Nanobody replacements against a yeast glutaredoxin domain

A glutamine on an exposed helix marked the middle of this site, on a glutaredoxin domain-containing protein from Saccharomycetales. Around it lay a pair of leucines, a strand bearing a glutamate and a phenylalanine, and a loop with an arginine.

Target: MSNQAQKLINENKYLMLSKSWCPDCHYAIAIFKKYKVADKIKLIELDKMAPQEALALEKEFTAISGRKWVPTIFFNGENFGTEGTLKQLESLDSTEQAFKKAGLL

Starting nanobody: EVQLVESGGGLVQPGGSLTLSCAASGFTFSVHQMAWYRQAPGKKRELVAGVFSVFVQAYMDSVKGRFTISRDNAKNSVYLQMNSLRAEDTAVYYCAAGENGSTIKDYWGQGTLVTVSS

Backbone model:
Amino acid sequence: MSNQAQKLINENKYLMLSKSWCPDCHYAIAIFKKYKVADKIKLIELDKMAPQEALALEKEFTAISGRKWVPTIFFNGENFGTEGTLKQLESLDSTEQAFKKAGLL
Amino acid sequence: EVQLVESGGGLVQPGGSLTLSCAASGFTFSVHQMAWYRQAPGKKRELVAGVFSVFVQAYMDSVKGRFTISRDNAKNSVYLQMNSLRAEDTAVYYCAAGENGSTIKDYWGQGTLVTVSS
């Protein structure tokens, strides 16, 4: 079970660690829908896994990202950020450009 | 102790250039998002540029094409190259860092003054 998070990050070009009830995750999904890219995002929903599996996976993701948080977004194997990142990109009117650079658009 | 130390500010003529530097310590630099904010007298502090990942940089509209943000993880530093400076760019510029998960506002530097005047 070690390093399953890295495997998921490597195997999924556009990935989001999430919980299905989380308002911050809902914000991120709404942004993906706004730019018509939500169908390209692989969601890893921790609340829909066995508890011990979810705990282990969350710990692995935390070691990679540096913070225990949902949503945490990875594009092209790299830590893209969170819903806070998306909020700041929106405030700079730069989300479309960022998604184009990541190959989402 | 987290420290962000800005440098490179000064007086410059319109059309001139400056490079701002921010040296960071006391946290894991490579996993933090970095930004430059500025605050002109009597105005709200505003986000100027951010580097959110190795391939994602973003800028406010008024500085696009003139300013470039970059980071050097080996030197724990972030830079703002400012070209074609205008009087309205006059402000105190602040380096900011954010842990993954919110906004780039968790840590702030003391600021460096940029004055654009003929």

Every verdict on binding here came from a prediction of the interface, and the structures too were computed rather than measured. Numbering is sequential along each chain and follows no antibody scheme.

That glutamine, target Gln88, began hydrogen-bonded to binder Tyr37, with binder Leu47, Phe52 and Ile104 packed against it. The nanobody's CDR2 covered target Leu89 and Leu92 and reached Glu78 on the strand, while CDR3 met Arg67 in the loop.

1. Val54→Asp and Tyr59→Leu, both in CDR2, were predicted to destabilize the complex relative to the start. Binder Val54 had rested against target Glu78, and Tyr59 had grazed target Leu92 and Ser94. The variant could not be placed reliably. Repulsion between the new aspartate and Glu78 is a reasonable guess, though the replacements were not separated.

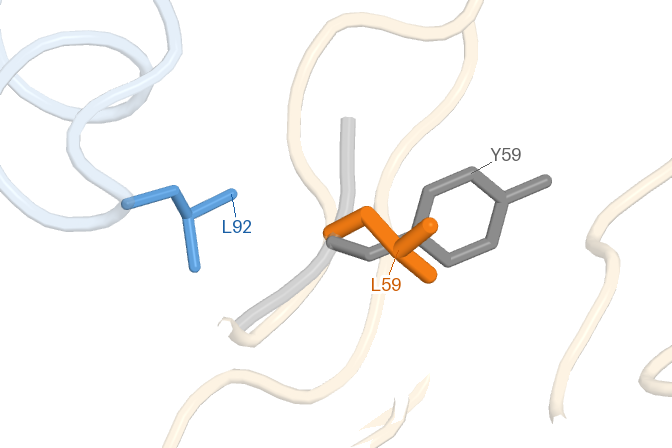
Tyr59→Leu near target Leu92, overlaid on the earlier pose, with the old side chain gray, the new one orange and the target blue. The close-ups each come from a single predicted structure, whose polar contacts are dashed; the text follows the consensus of the predictions, so the two can differ.

2. Glu99→Met and Ile104→Leu in CDR3 left predicted stability about level, so the start remained the running best. Leucine lay against target Gln88 as isoleucine had. Methionine only brushed target Gly66 and Arg67, much as glutamate had brushed Arg67, so neither replacement appeared to add anything substantial.

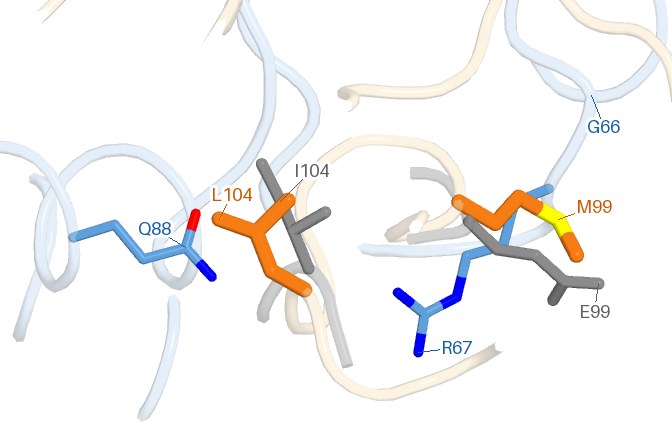
Glu99→Met and Ile104→Leu with target Gly66, Arg67 and Gln88.

3. Gly101→Tyr, alone in CDR3, brought a predicted loss and was dropped. The glycine had been in faint contact with target Thr82 and Glu83, and the tyrosine variant had no dependable pose. Glycine fits tight spaces and allows unusual backbone angles, and an aromatic ring may have cost the loop either advantage.

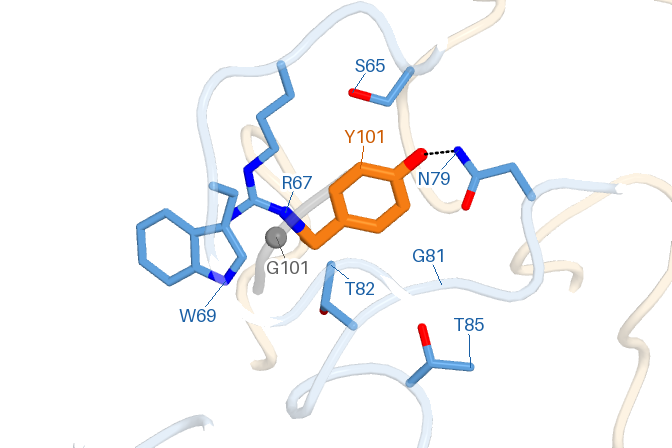
Gly101→Tyr among target residues including Arg67, Trp69, Asn79 and Thr82.

4. Lys105→Tyr in CDR3 produced a large predicted gain and became the running best. The lysine had made no lasting contact, whereas tyrosine both leaned on target Gln88 and hydrogen-bonded to it. A rigid ring with a hydroxyl plausibly suits a flat, polar amide better than a flexible charged chain does. Binder Gln33 also traded its hydrogen bond to target Thr85 for one to Gln88, binder Ser53 and Phe55 settled against target Phe80, and binder Phe52 left Thr85.

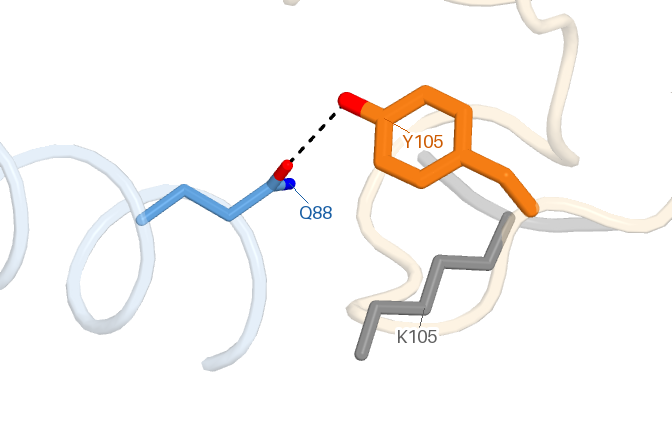
Lys105→Tyr beside target Gln88.

5. Asn100→Asp and Gly101→Leu in CDR3 were predicted to destabilize the complex severely. In the running best, the backbone at these positions hydrogen-bonded to target Arg67 and Thr82, respectively. The variant gave no trustworthy pose. Added bulk at 101 would fit round 3, but the aspartate may have contributed.

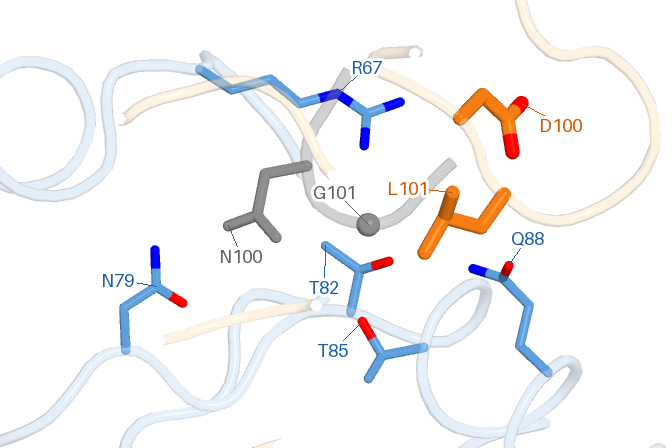
Asn100→Asp and Gly101→Leu overlaid on the earlier pose, near target Arg67, Thr82 and Gln88.

6. Phe52→Tyr in CDR2 and Tyr105→Gln in CDR3 gave a large predicted loss. Binder Phe52 had covered target Gln88, Leu89 and Leu92; tyrosine instead met Thr85 and Gln88, hydrogen-bonding to the latter but leaving both leucines. Binder Gln105 found no steady partner. The bond from binder Gln33 to Gln88 also went, as did the packing of Ser53 and Phe55 against target Phe80. New contacts with target Ser65, Gly66 and Asn76 apparently could not make up for undoing the interactions of round 4.

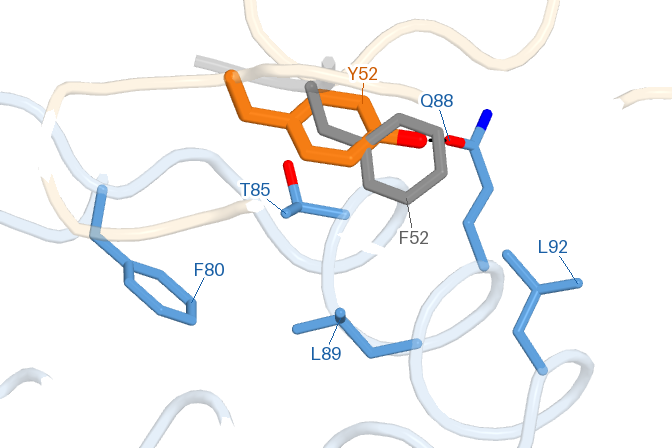
Phe52→Tyr with target Phe80, Thr85, Gln88, Leu89 and Leu92.

7. Val31→Arg in CDR1 and Phe55→Asn in CDR2 were predicted to stabilize the complex, and both were carried forward. Arginine just reached target Gly66, where valine had held no steady contact. Asparagine exchanged the ring's packing against target Glu78 and Phe80 for a hydrogen bond to Glu78, and its backbone bonded to target Lys101. Binder Ser53 stopped packing against Phe80. An amide is a natural partner for a carboxylate, but either replacement could have supplied the gain.

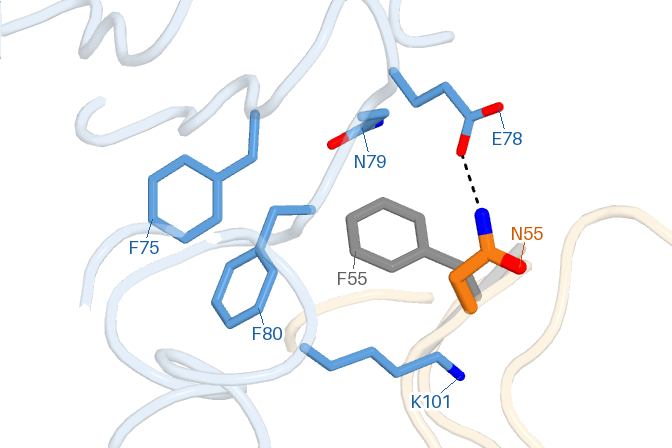
Phe55→Asn near target Glu78, Phe80 and Lys101.

8. Asn55→Ile in CDR2 and Ser102→Gly in CDR3 made no clear difference to the prediction and were not kept. Isoleucine gave up the bonds to target Glu78 and Lys101 and lay against Glu78 and Phe80, suggesting that packing could substitute for polar contacts here. Glycine preserved serine's backbone bond to target Gln88. Elsewhere, binder Tyr59 gained a backbone bond to target Ser94, and binder Ala58 came away from target Leu92.

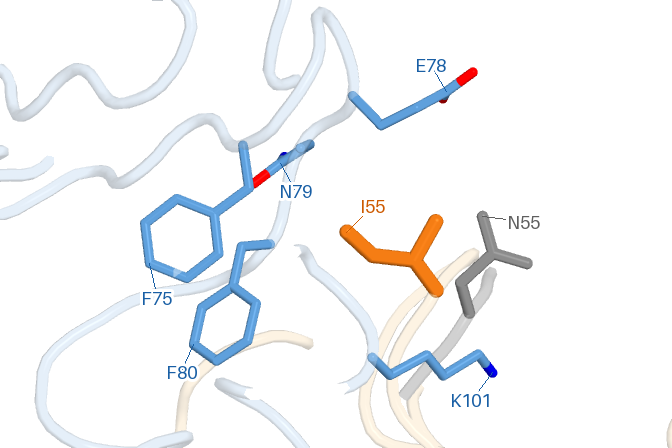
Asn55→Ile near target Glu78, Phe80 and Lys101.

9. With Gln33→Glu in CDR1 and Tyr59→Ile in CDR2, the predicted loss was large. Binder Gln33 had hydrogen-bonded to target Gln88, while Tyr59 only skimmed target Leu92 and Ser94. The new pose was too uncertain to read. Glutamate keeps glutamine's shape but adds a charge and cannot donate a side-chain hydrogen bond, which may have mattered, as may the missing tyrosine.

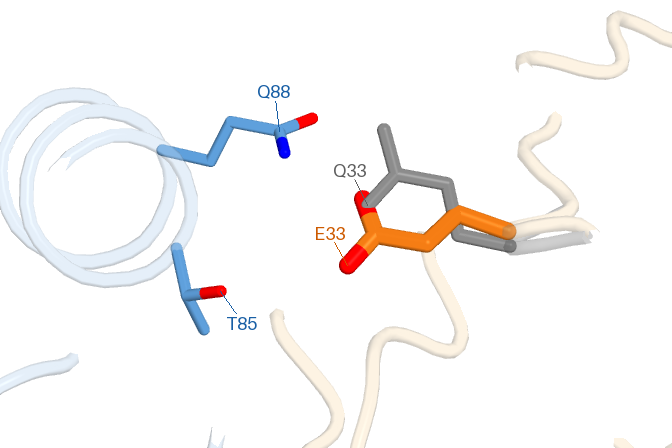
Gln33→Glu overlaid on the earlier pose, with target Thr85 and Gln88.

10. Ala58→Glu and Tyr59→Arg, neighbors in CDR2, were predicted to destabilize the complex greatly. The alanine had sat against target Leu92, with the tyrosine at the fringe near Leu92 and Ser94. No reliable arrangement emerged for the variant. Long, charged side chains probably fitted poorly where a methyl group had met a leucine.

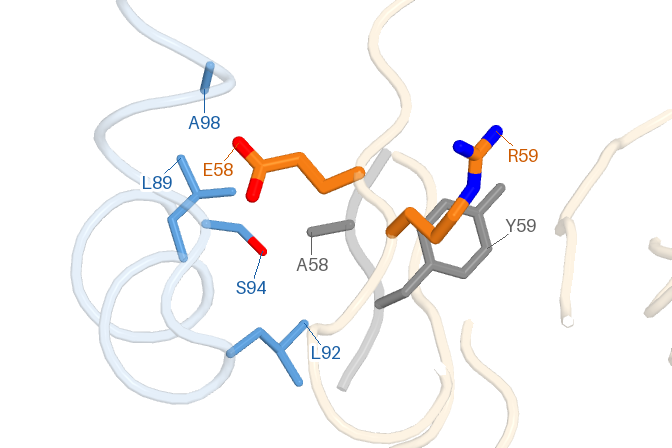
Ala58→Glu and Tyr59→Arg overlaid on the earlier pose, with target Leu89, Leu92, Ser94 and Ala98.

11. Phe52→Leu in CDR2 resulted in a predicted loss. Leucine still touched target Gln88 and Leu89 and picked up Thr85, but no longer reached Leu92. Binder Ser53 regained its packing against target Phe80. This single replacement suggests that hydrophobicity was not enough, and that the phenyl ring's reach across both target leucines mattered.

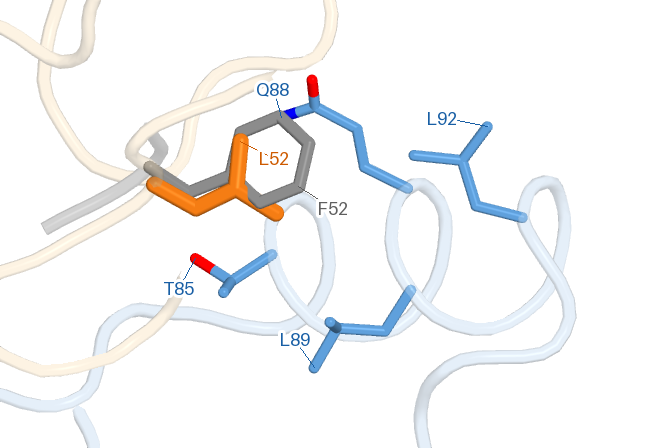
Phe52→Leu with target Thr85, Gln88, Leu89 and Leu92.

12. Ser53→Phe in CDR2 was predicted to destabilize the complex. Serine had hydrogen-bonded to the backbone of target Phe80. The ring instead lay along target Asn79, Phe80 and Gly81, and binder Asn55 lost its bond to target Glu78. The strand's exposed backbone seemed better served by a small hydrogen-bonding partner than by extra nonpolar surface.

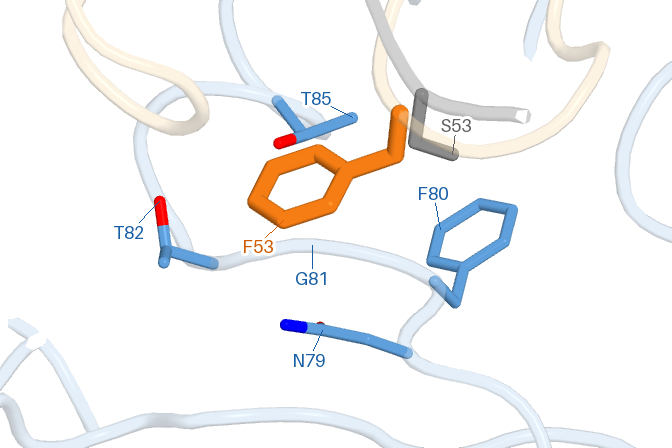
Ser53→Phe beside target Asn79, Phe80 and Gly81.

13. Gln33→Gly in CDR1 and Gly101→Glu in CDR3 led to a steep predicted loss. The original residues had hydrogen-bonded to target Gln88 and, through the backbone, Thr82. The variant could not be positioned with confidence. Removing the amide at 33 and crowding position 101 are both plausible causes, in line with earlier rounds.

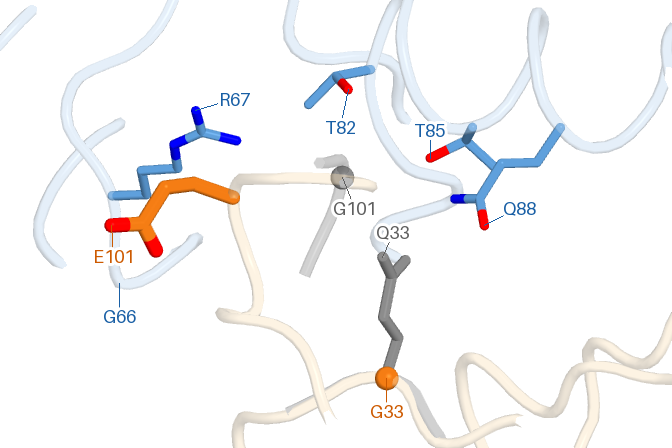
Gln33→Gly and Gly101→Glu overlaid on the earlier pose, near target Arg67, Thr82 and Gln88.

14. Asn100→Ile and Ser102→Asp in CDR3 yielded a predicted gain and entered the running best. Both positions kept their backbone hydrogen bonds, to target Arg67 and Gln88 respectively, and the aspartate added a salt bridge to Arg67. Binder Ser53 also gained packing against target Phe80, and binder Val54 against target Glu78. The charge pair is the most obvious explanation, although its effect was not isolated from the isoleucine's.

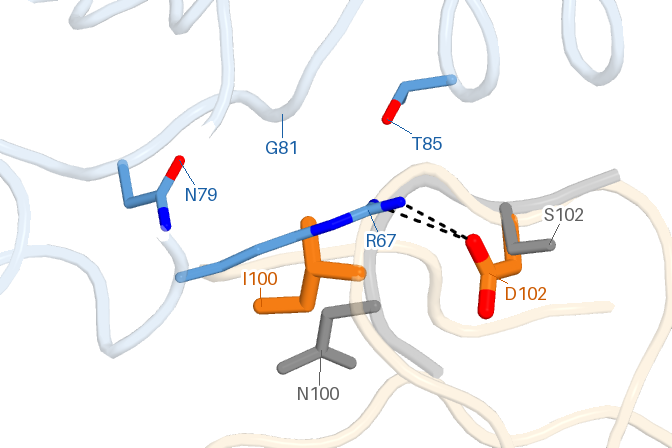
Asn100→Ile and Ser102→Asp with target Arg67, Asn79, Gly81 and Thr85.

15. Ala58→Phe in CDR2 and Ile100→Leu in CDR3 were predicted to destabilize the complex sharply. The alanine had contacted target Leu92 and the isoleucine's backbone had bonded to target Arg67, but the variant gave no credible pose for comparison. A ring in place of a methyl was the bigger change, so crowding at 58 is the likelier, though unproven, cause.

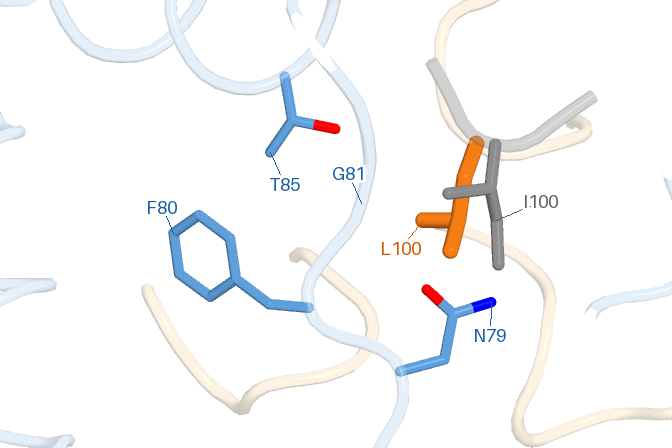
Ile100→Leu with target Asn79, Phe80, Gly81 and Thr85.

16. Val54→Leu and Tyr59→Phe in CDR2 came out as a large predicted loss. Position 54 moved from target Glu78 to Phe80 and Ala102, with a backbone bond to Lys101, while phenylalanine grazed target Leu92 and Ser94 as tyrosine had. Binder Val56 shifted from target Phe80 to Ala98, and binder Gln57 gained a backbone bond to target Gln97. Binder Gln33 and Asn55 lost their bonds to target Gln88 and Glu78. These conservative replacements seem to have shifted CDR2 at the expense of more useful contacts.

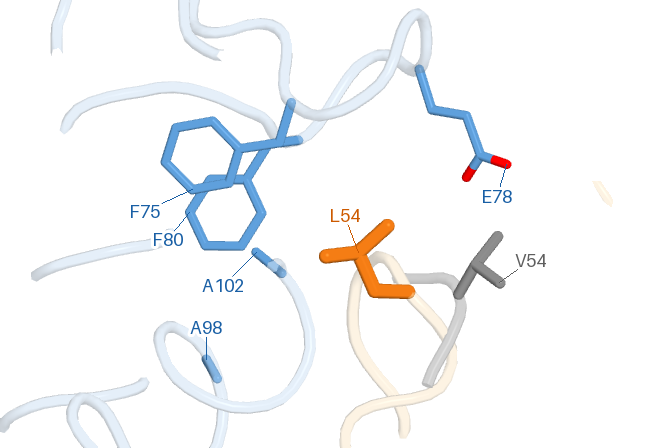
Val54→Leu near target Glu78, Phe80 and Ala102, with the old binder overlaid on the new pose.

The best design overall came from round 14 and carried Val31→Arg, Phe55→Asn, Asn100→Ile, Ser102→Asp and Lys105→Tyr. It showed a large predicted gain over the start, with a confidently modelled interface.

Final nanobody: EVQLVESGGGLVQPGGSLTLSCAASGFTFSRHQMAWYRQAPGKKRELVAGVFSVNVQAYMDSVKGRFTISRDNAKNSVYLQMNSLRAEDTAVYYCAAGEIGDTIYDYWGQGTLVTVSS

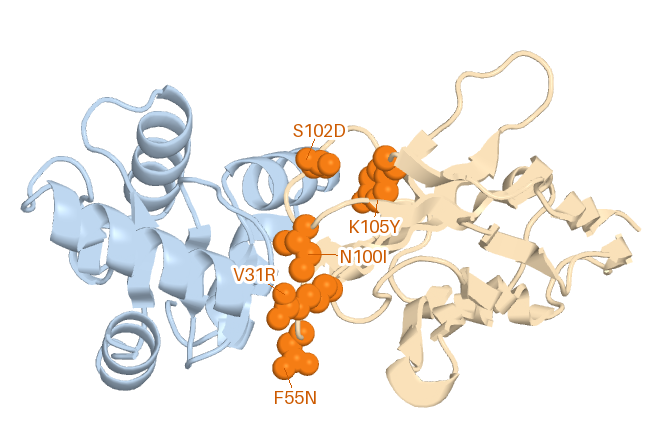
The final complex, with the target pale blue, the binder pale orange and side chains that differ from the start as orange spheres.

The predictions favored a binder that surrounded target Gln88. The clearest evidence was for tyrosine at binder position 105, which offered both packing and a hydrogen bond, alongside an amide at 33. Target Leu89 and Leu92 were best covered by phenylalanine at binder 52, with a small alanine at 58. Along the strand, the models preferred serine at binder 53 for the target backbone, while 55 appeared to accept asparagine or isoleucine. Acidic CDR3 side chains suited target Arg67, which formed salt bridges with binder Glu99 and Asp102 in the final model.

The predictions argued against replacing binder Gly101, putting a bulky ring at 53 or shrinking the ring at 52. On the weaker evidence of paired replacements, they also favored keeping binder Gln33, Val54 and Tyr59, and avoiding large or charged side chains at 58.